The target was a PRC-barrel domain containing protein from Mycobacterium.

Target sequence: MTSQDHVTLSALTGTGVTVKNATDDMRGRKVTDRDGMDVGKVHDVFVDDRERKARFLLVERGGLLGIDEKKSFIPVDVIRRTTSDDVYINDTRDHVAEAPGYDPYLVNDRSYQSSIYDHYGCAPYWSASYTYPGFNL

Starting binder: MSTEEIVEFALEYFAKGEYEYGFRLIAMKVLGLDYDEASRSVKEKVKDPKELGRIFQENREALKELILELKKLQ

Predicted starting complex, target first:
């Protein structure tokens, strides 16, 4: 079991936590995969409490108030680029669907986070060589 | 997490129809498995998560007893 537990991730919605850069608040933007397919909309952004940087997107597709919706927990490192209205990821909708599912009780479990990073082939945000991608054009 | 908290969270998952999530939580918090180990264990050992989860929804004490028995395997 891997744990580096001196950083806490919190959702922007309902927690009072804020991003350091306003452009990191991607809530409401459309998410499009690398082939142009709809992945969903950014429902929430999970931010670390030390640097106030975005770490994961909670992306929801479909559903009416949670009925039949698909929820994906996607590292911000998968983002290829953003605009004020859009997020473009460098992966496919099918590969996103195969990732570890969003689990609200495990958001701060390091092994859960690691499993997600392994799925996407991204360096975890806690690695020594990590470079924050930034979210301007 | 206390045994009672684990029971409550697992039952919340079962009530939402997220049966595998509930059993994975139990594997992680009771057996100390990491996320990947717990996910694999649930897929290998819980043949019908829906049926078993629904049984525990109707019998909270049976779920608590299972958790206590699993703790003895530690």
């Amino acid at each position: 079991m891997t744990s580096q537990d001196h950083v806490t991730l919190s959702a922007l919605t309902g927690t009072g936590v804020t991003v350091k850069n306003a452009t990191d608040d991607m809530r409401g933007r459309k998410v499009t995969d690398r082939d142009g397919m709809d992945v969903g909309k950014v429902h929430d952004v999970f931010v670390d409490d030390r640097e106030r940087k975005a770490r994961f997107l909670l992306v929801e597709r479909g559903g009416l108030l949670g009925i039949d919706e698909k929820k994906s927990f996607i590292p911000v490192d998968v983002i290829r680029r953003t605009t004020s209205d859009d997020v473009y990821i460098n992966d496919t909708r099918d590969h996103v669907a195969e990732a570890p599912g969003y689990d609200p009780y495990l958001v701060n479990d390091r092994s859960y986070q690691s499993s997600i990073y392994d799925h996407y082939g991204c360096a975890p945000y806690w690695s020594a060589s990590y470079t924050y991608p930034g979210f301007n054009l | 997490m206390s045994t009672e908290e684990i029971v409550e969270f697992a039952l919340e998952y079962f009530a939402k129809g997220e049966y595998e999530y509930g059993f994975r939580l139990i594997a992680m918090k009771v057996l100390g498995l990491d996320y990947d180990e717990a996910s694999r264990s649930v897929k290998e050992k819980v043949k019908d998560p829906k049926e078993l989860g629904r049984i525990f929804q109707e019998n909270r004490e049976a779920l608590k007893e299972l958790i206590l028995e699993l703790k003895k395997l530690q």

All structures and outcomes here came from comparing computer predictions of the interface, and none was measured.

The first step was E12K in the binder's first helix, which, put simply, was predicted to make it stick far less tightly. E12 had donated no hydrogen of its own but accepted a hydrogen bond from the target's Y105, and with lysine there the binder could not be placed reliably. Lysine reverses the charge and cannot serve as that acceptor, which may have been the problem. The starting design remained the reference, meaning the best design so far.

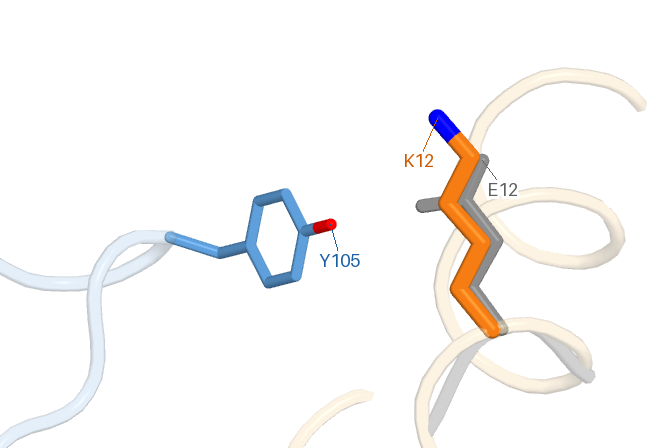
E12K beside the target's Y105, with the old side chain in gray, the new one in orange and target residues in blue. In every panel, a dashed line is a polar contact in that particular model; the description keeps to bonds found in a majority of the models.

Judged against the reference, E12D conferred improved predicted binding. Aspartate kept the hydrogen bond to the target's Y105 on a side chain one carbon shorter, and elsewhere the binder's K29 gained a salt bridge with the target's D109. The shorter reach may have let the two proteins settle together a little differently. This variant became the reference.

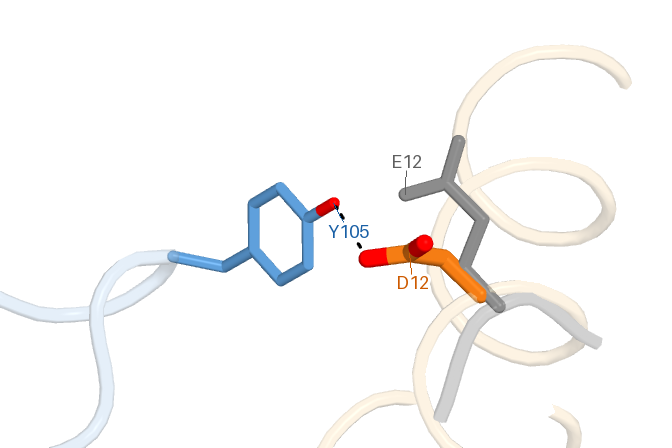
E12D next to the target's Y105.

With Y35M swapped into helix 3, the design ended up a far weaker binder in the prediction. Y35 had nestled against the target's P100, L106, S111, Y112 and S115, with a backbone hydrogen bond to S111. The methionine variant had no dependable binding position, suggesting that a flexible chain could not fill the space of a broad ring.

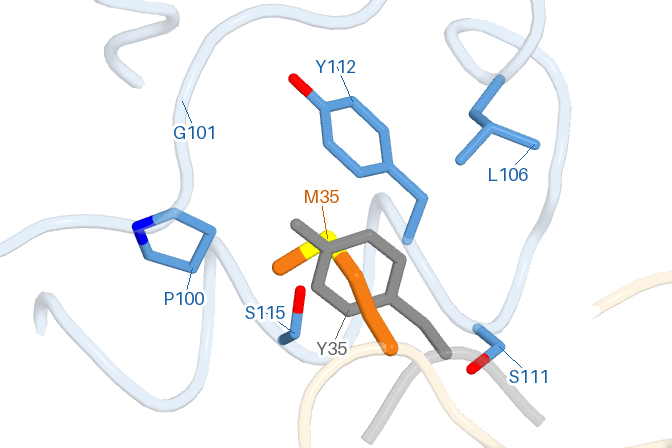
Y35M among the target's P100, L106, S111, Y112 and S115.

In short, R24K in helix 2 made the modelled grip far looser. R24 had formed a salt bridge with D103 in a target loop, and although lysine kept the positive charge, the binder's placement became uncertain. The site probably depended on arginine's longer reach or its flat guanidinium group, which can engage both oxygens of a carboxylate.

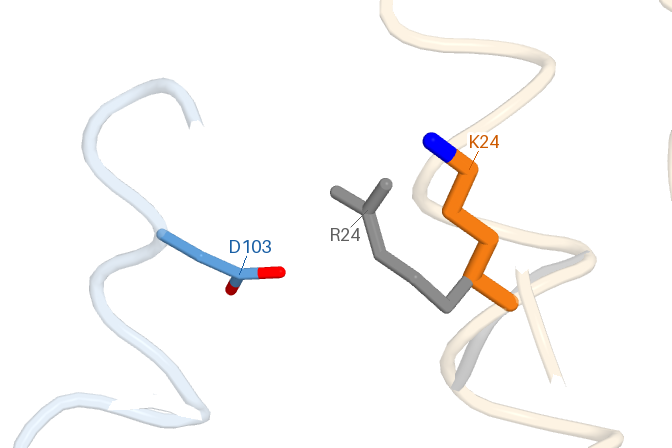
R24K overlaid on the reference pose, near the target's D103.

Compared with the reference, M28Y in helix 2 brought greatly diminished predicted binding. Methionine had rested against the target's L106, while tyrosine left no convincing arrangement of the complex. A rigid ring with a polar tip may have been too bulky for a spot where methionine could bend to fit.

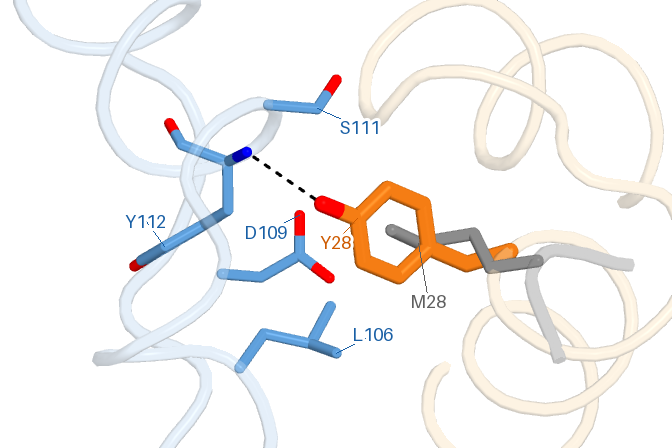
M28Y with the target's L106, D109, S111 and Y112.

Swapping in Y13A on helix 1 gave a binder expected to be far weaker. In the reference, Y13 hydrogen-bonded to the target's D103 and lay against its P104 and Y105. Alanine has neither the hydroxyl nor the ring for those jobs, which plausibly explained why no clear binding mode emerged.

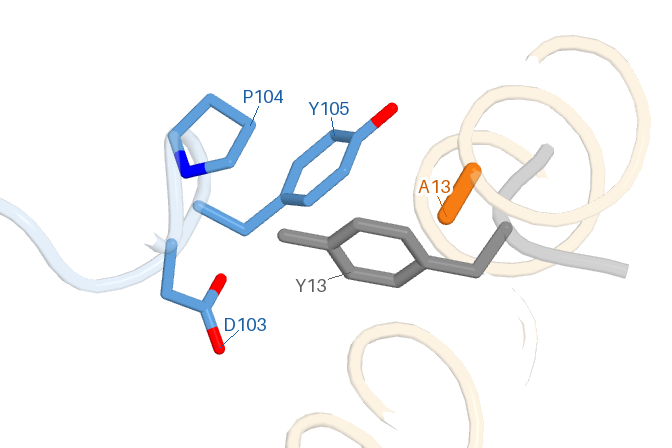
Y13A alongside the target's D103, P104 and Y105.

The next step, R24Q, was computed to make the binder hold on far less tightly. Glutamine can form hydrogen bonds, but it is neutral and could not replace the salt bridge to the target's D103. The docking was again unreliable, so polarity alone seemed insufficient here.

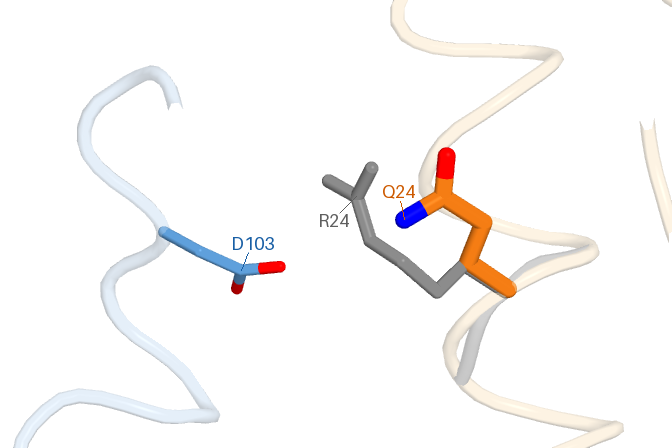
R24Q laid onto the reference pose, with the target's D103.

Set against the reference, Y13T sharply reduced predicted binding. Threonine offered a hydroxyl, yet the binder found no settled position. That hydroxyl probably sat too close to the backbone to reach the target's D103, and there was no ring to cover the neighbouring P104 and Y105.

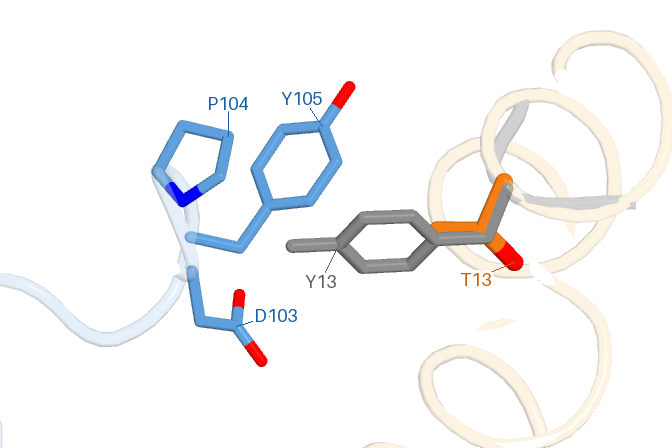
Y13T superimposed on the reference pose, by the target's D103, P104 and Y105.

Once Y35D went in, the modelled binder came out far weaker. Tyrosine's broad contact, stretching from the target's P100 to its S115, gave way to a complex too uncertain to interpret. A small charged group was likely a poor match for a patch lined partly with proline, leucine and tyrosine, where it would have to shed water for little return.

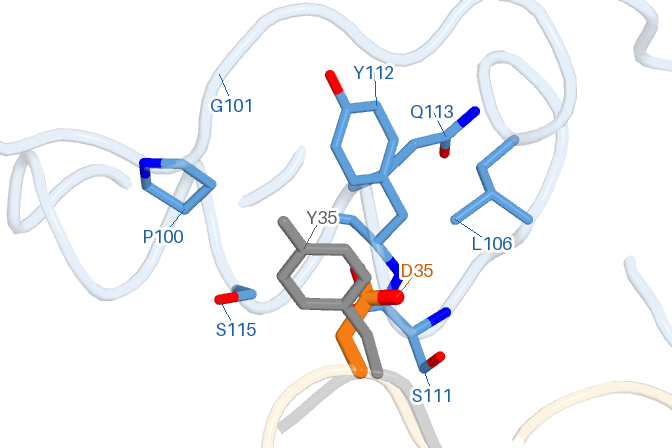
Y35D on the reference pose, amid the target's P100, L106, S111, Y112 and S115.

Simply put, R24Y left the binder sticking far less tightly in the prediction. Tyrosine was large but had no positive charge to pair with the target's D103, and no trustworthy pose resulted. Together with the lysine and glutamine variants, this suggested that arginine's charge and shape were needed in combination.

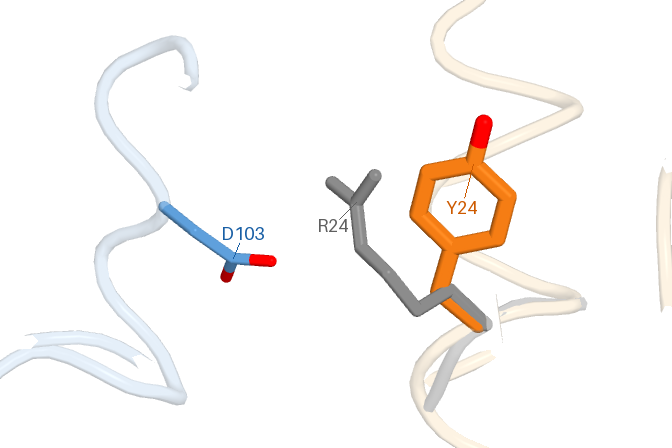
R24Y placed on the reference pose, beside the target's D103.

Relative to the reference, D36H in helix 3 conferred diminished predicted binding. D36 had hydrogen-bonded to the target's S115 while sitting near another negative charge, the target's D118. Histidine removed that possible repulsion but made no consistent contact of its own, so the hydrogen bond was apparently worth more than the relief.

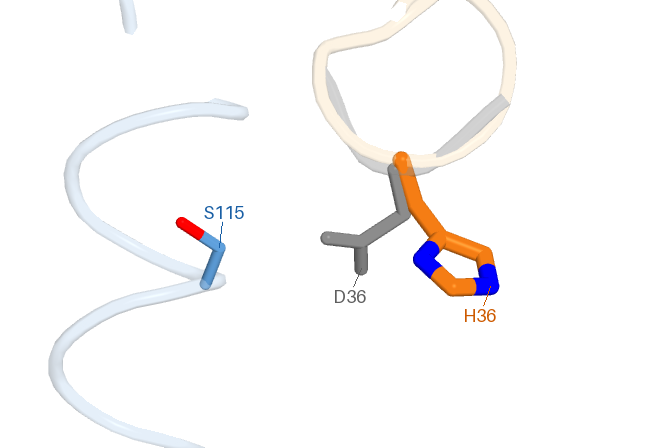
D36H near the target's S115.

With Y21L in helix 2, the design ended up with far weaker computed binding. The tyrosine had leaned on the target's D103, whereas leucine kept no lasting contact with the target. That was a large penalty for a modest contact. Perhaps the ring also helped hold D103 in position for the binder's Y13 and R24.

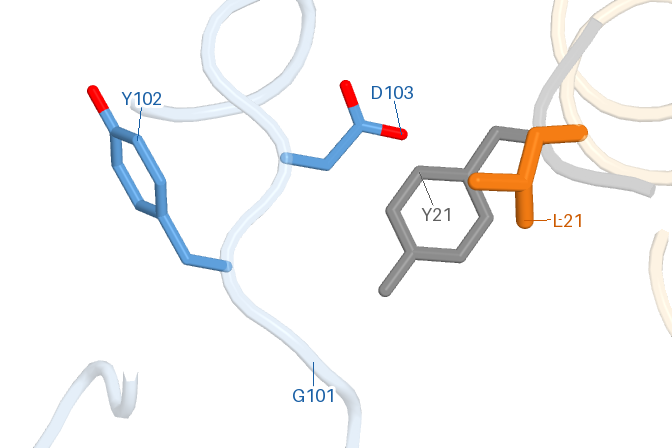
Y21L facing the target's G101, Y102 and D103.

In plain terms, Y35N was predicted to loosen binding greatly. The binder could no longer be positioned with any certainty over the target patch around L106 and Y112. Because asparagine is neutral, charge alone could not explain the losses at this position. Methionine, aspartate and asparagine all lacked the aromatic ring, making that the likelier common cause.

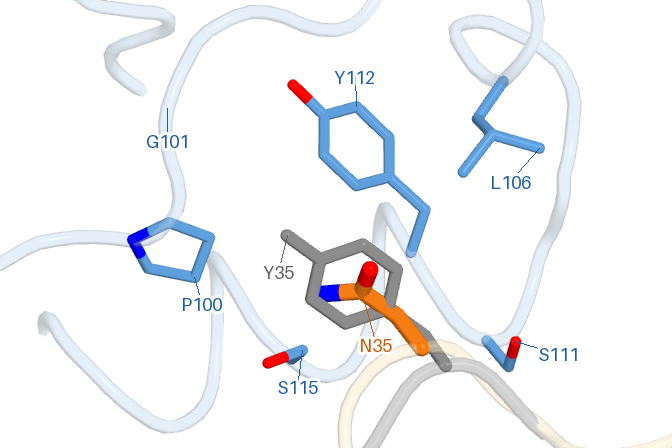
Y35N overlaid on the reference pose, among the target's P100, L106, S111, Y112 and S115.

Judged against the reference, which still carried only E12D, F9I in helix 1 improved modelled binding. Both phenylalanine and isoleucine sat against the target's Y105, so the contacts did not explain the gain, though the smaller branched side chain may have fitted more comfortably. F9I was carried forward with E12D.

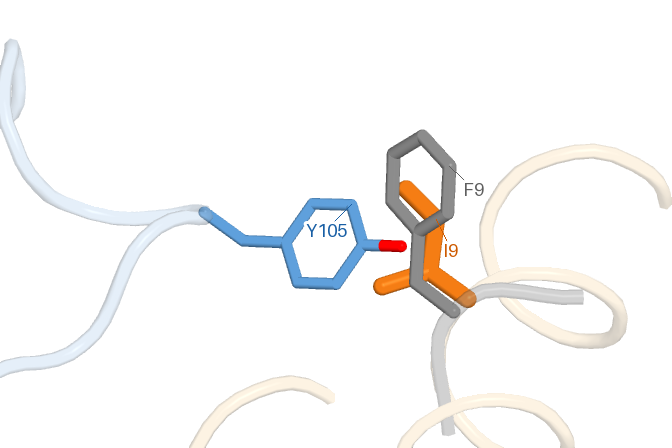
F9I beside the target's Y105.

Swapping L25F into helix 2 produced a binder predicted to be stronger. Leucine had only grazed the target's L106, while phenylalanine pressed against both Y105 and L106. The binder's D12 also came into closer contact with the target's Y105. The larger ring seemed to fill spare room along this loop, and the change joined the reference.

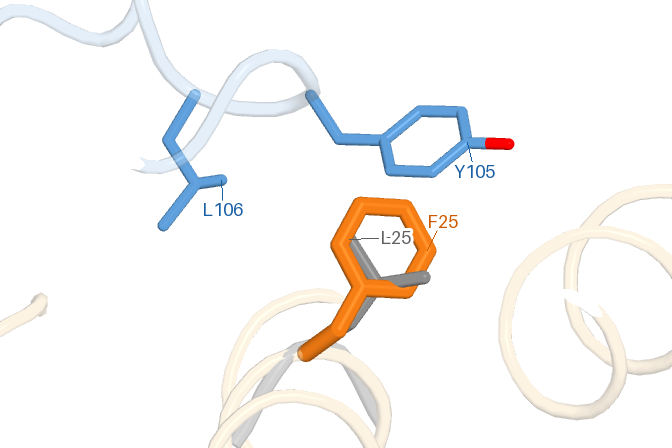
L25F with the target's Y105 and L106.

Put simply, K29R in helix 2 left the binder expected to stick about as tightly as before. In this reference, K29 only brushed the target's D109, and arginine formed a salt bridge with it. The new contact brought no clear benefit, possibly because competition from water offset the attraction, and the change was not kept.

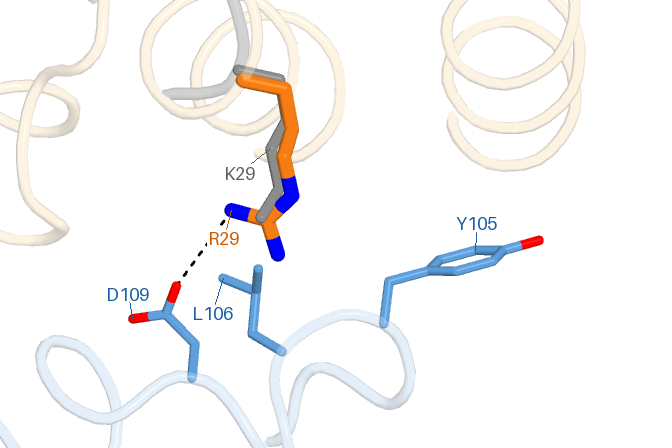
K29R near the target's Y105, L106 and D109.

The best design overall combined F9I, E12D and L25F. It had a confidently modelled interface and was predicted to bind far better than the start.

Final binder: MSTEEIVEIALDYFAKGEYEYGFRFIAMKVLGLDYDEASRSVKEKVKDPKELGRIFQENREALKELILELKKLQ

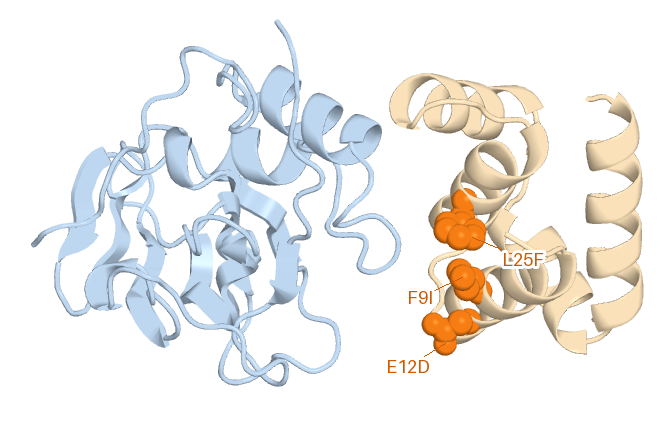
The whole final complex, with the target in pale blue, the binder in pale orange and the side chains that differ from the start as orange spheres.

For this target, the predictions favored a binder that gripped the loop from D103 to L106 and reached onto the adjacent helix. Around the target's D103, they preferred arginine at binder position 24 for the salt bridge, tyrosine at 13 for a hydrogen bond and packing, and another tyrosine at 21. Around the target's Y105 and L106, they favored a short acidic hydrogen-bond acceptor at binder position 12 and well-fitted hydrophobic side chains: isoleucine at 9, phenylalanine at 25 and methionine at 28. Where the target's loop met its helix, the binder's Y35 supplied the broadest contact, with D36 beside it hydrogen-bonding to the target's S115.

The predictions argued against a positive charge at binder position 12, giving up the rings at 13, 21 or 35, tyrosine at 28, histidine at 36, and replacing R24 even with lysine. Size had to be judged site by site, since a smaller side chain was favored at 9 and a larger one at 25, and an extra salt bridge at 29 was not enough to raise predicted affinity.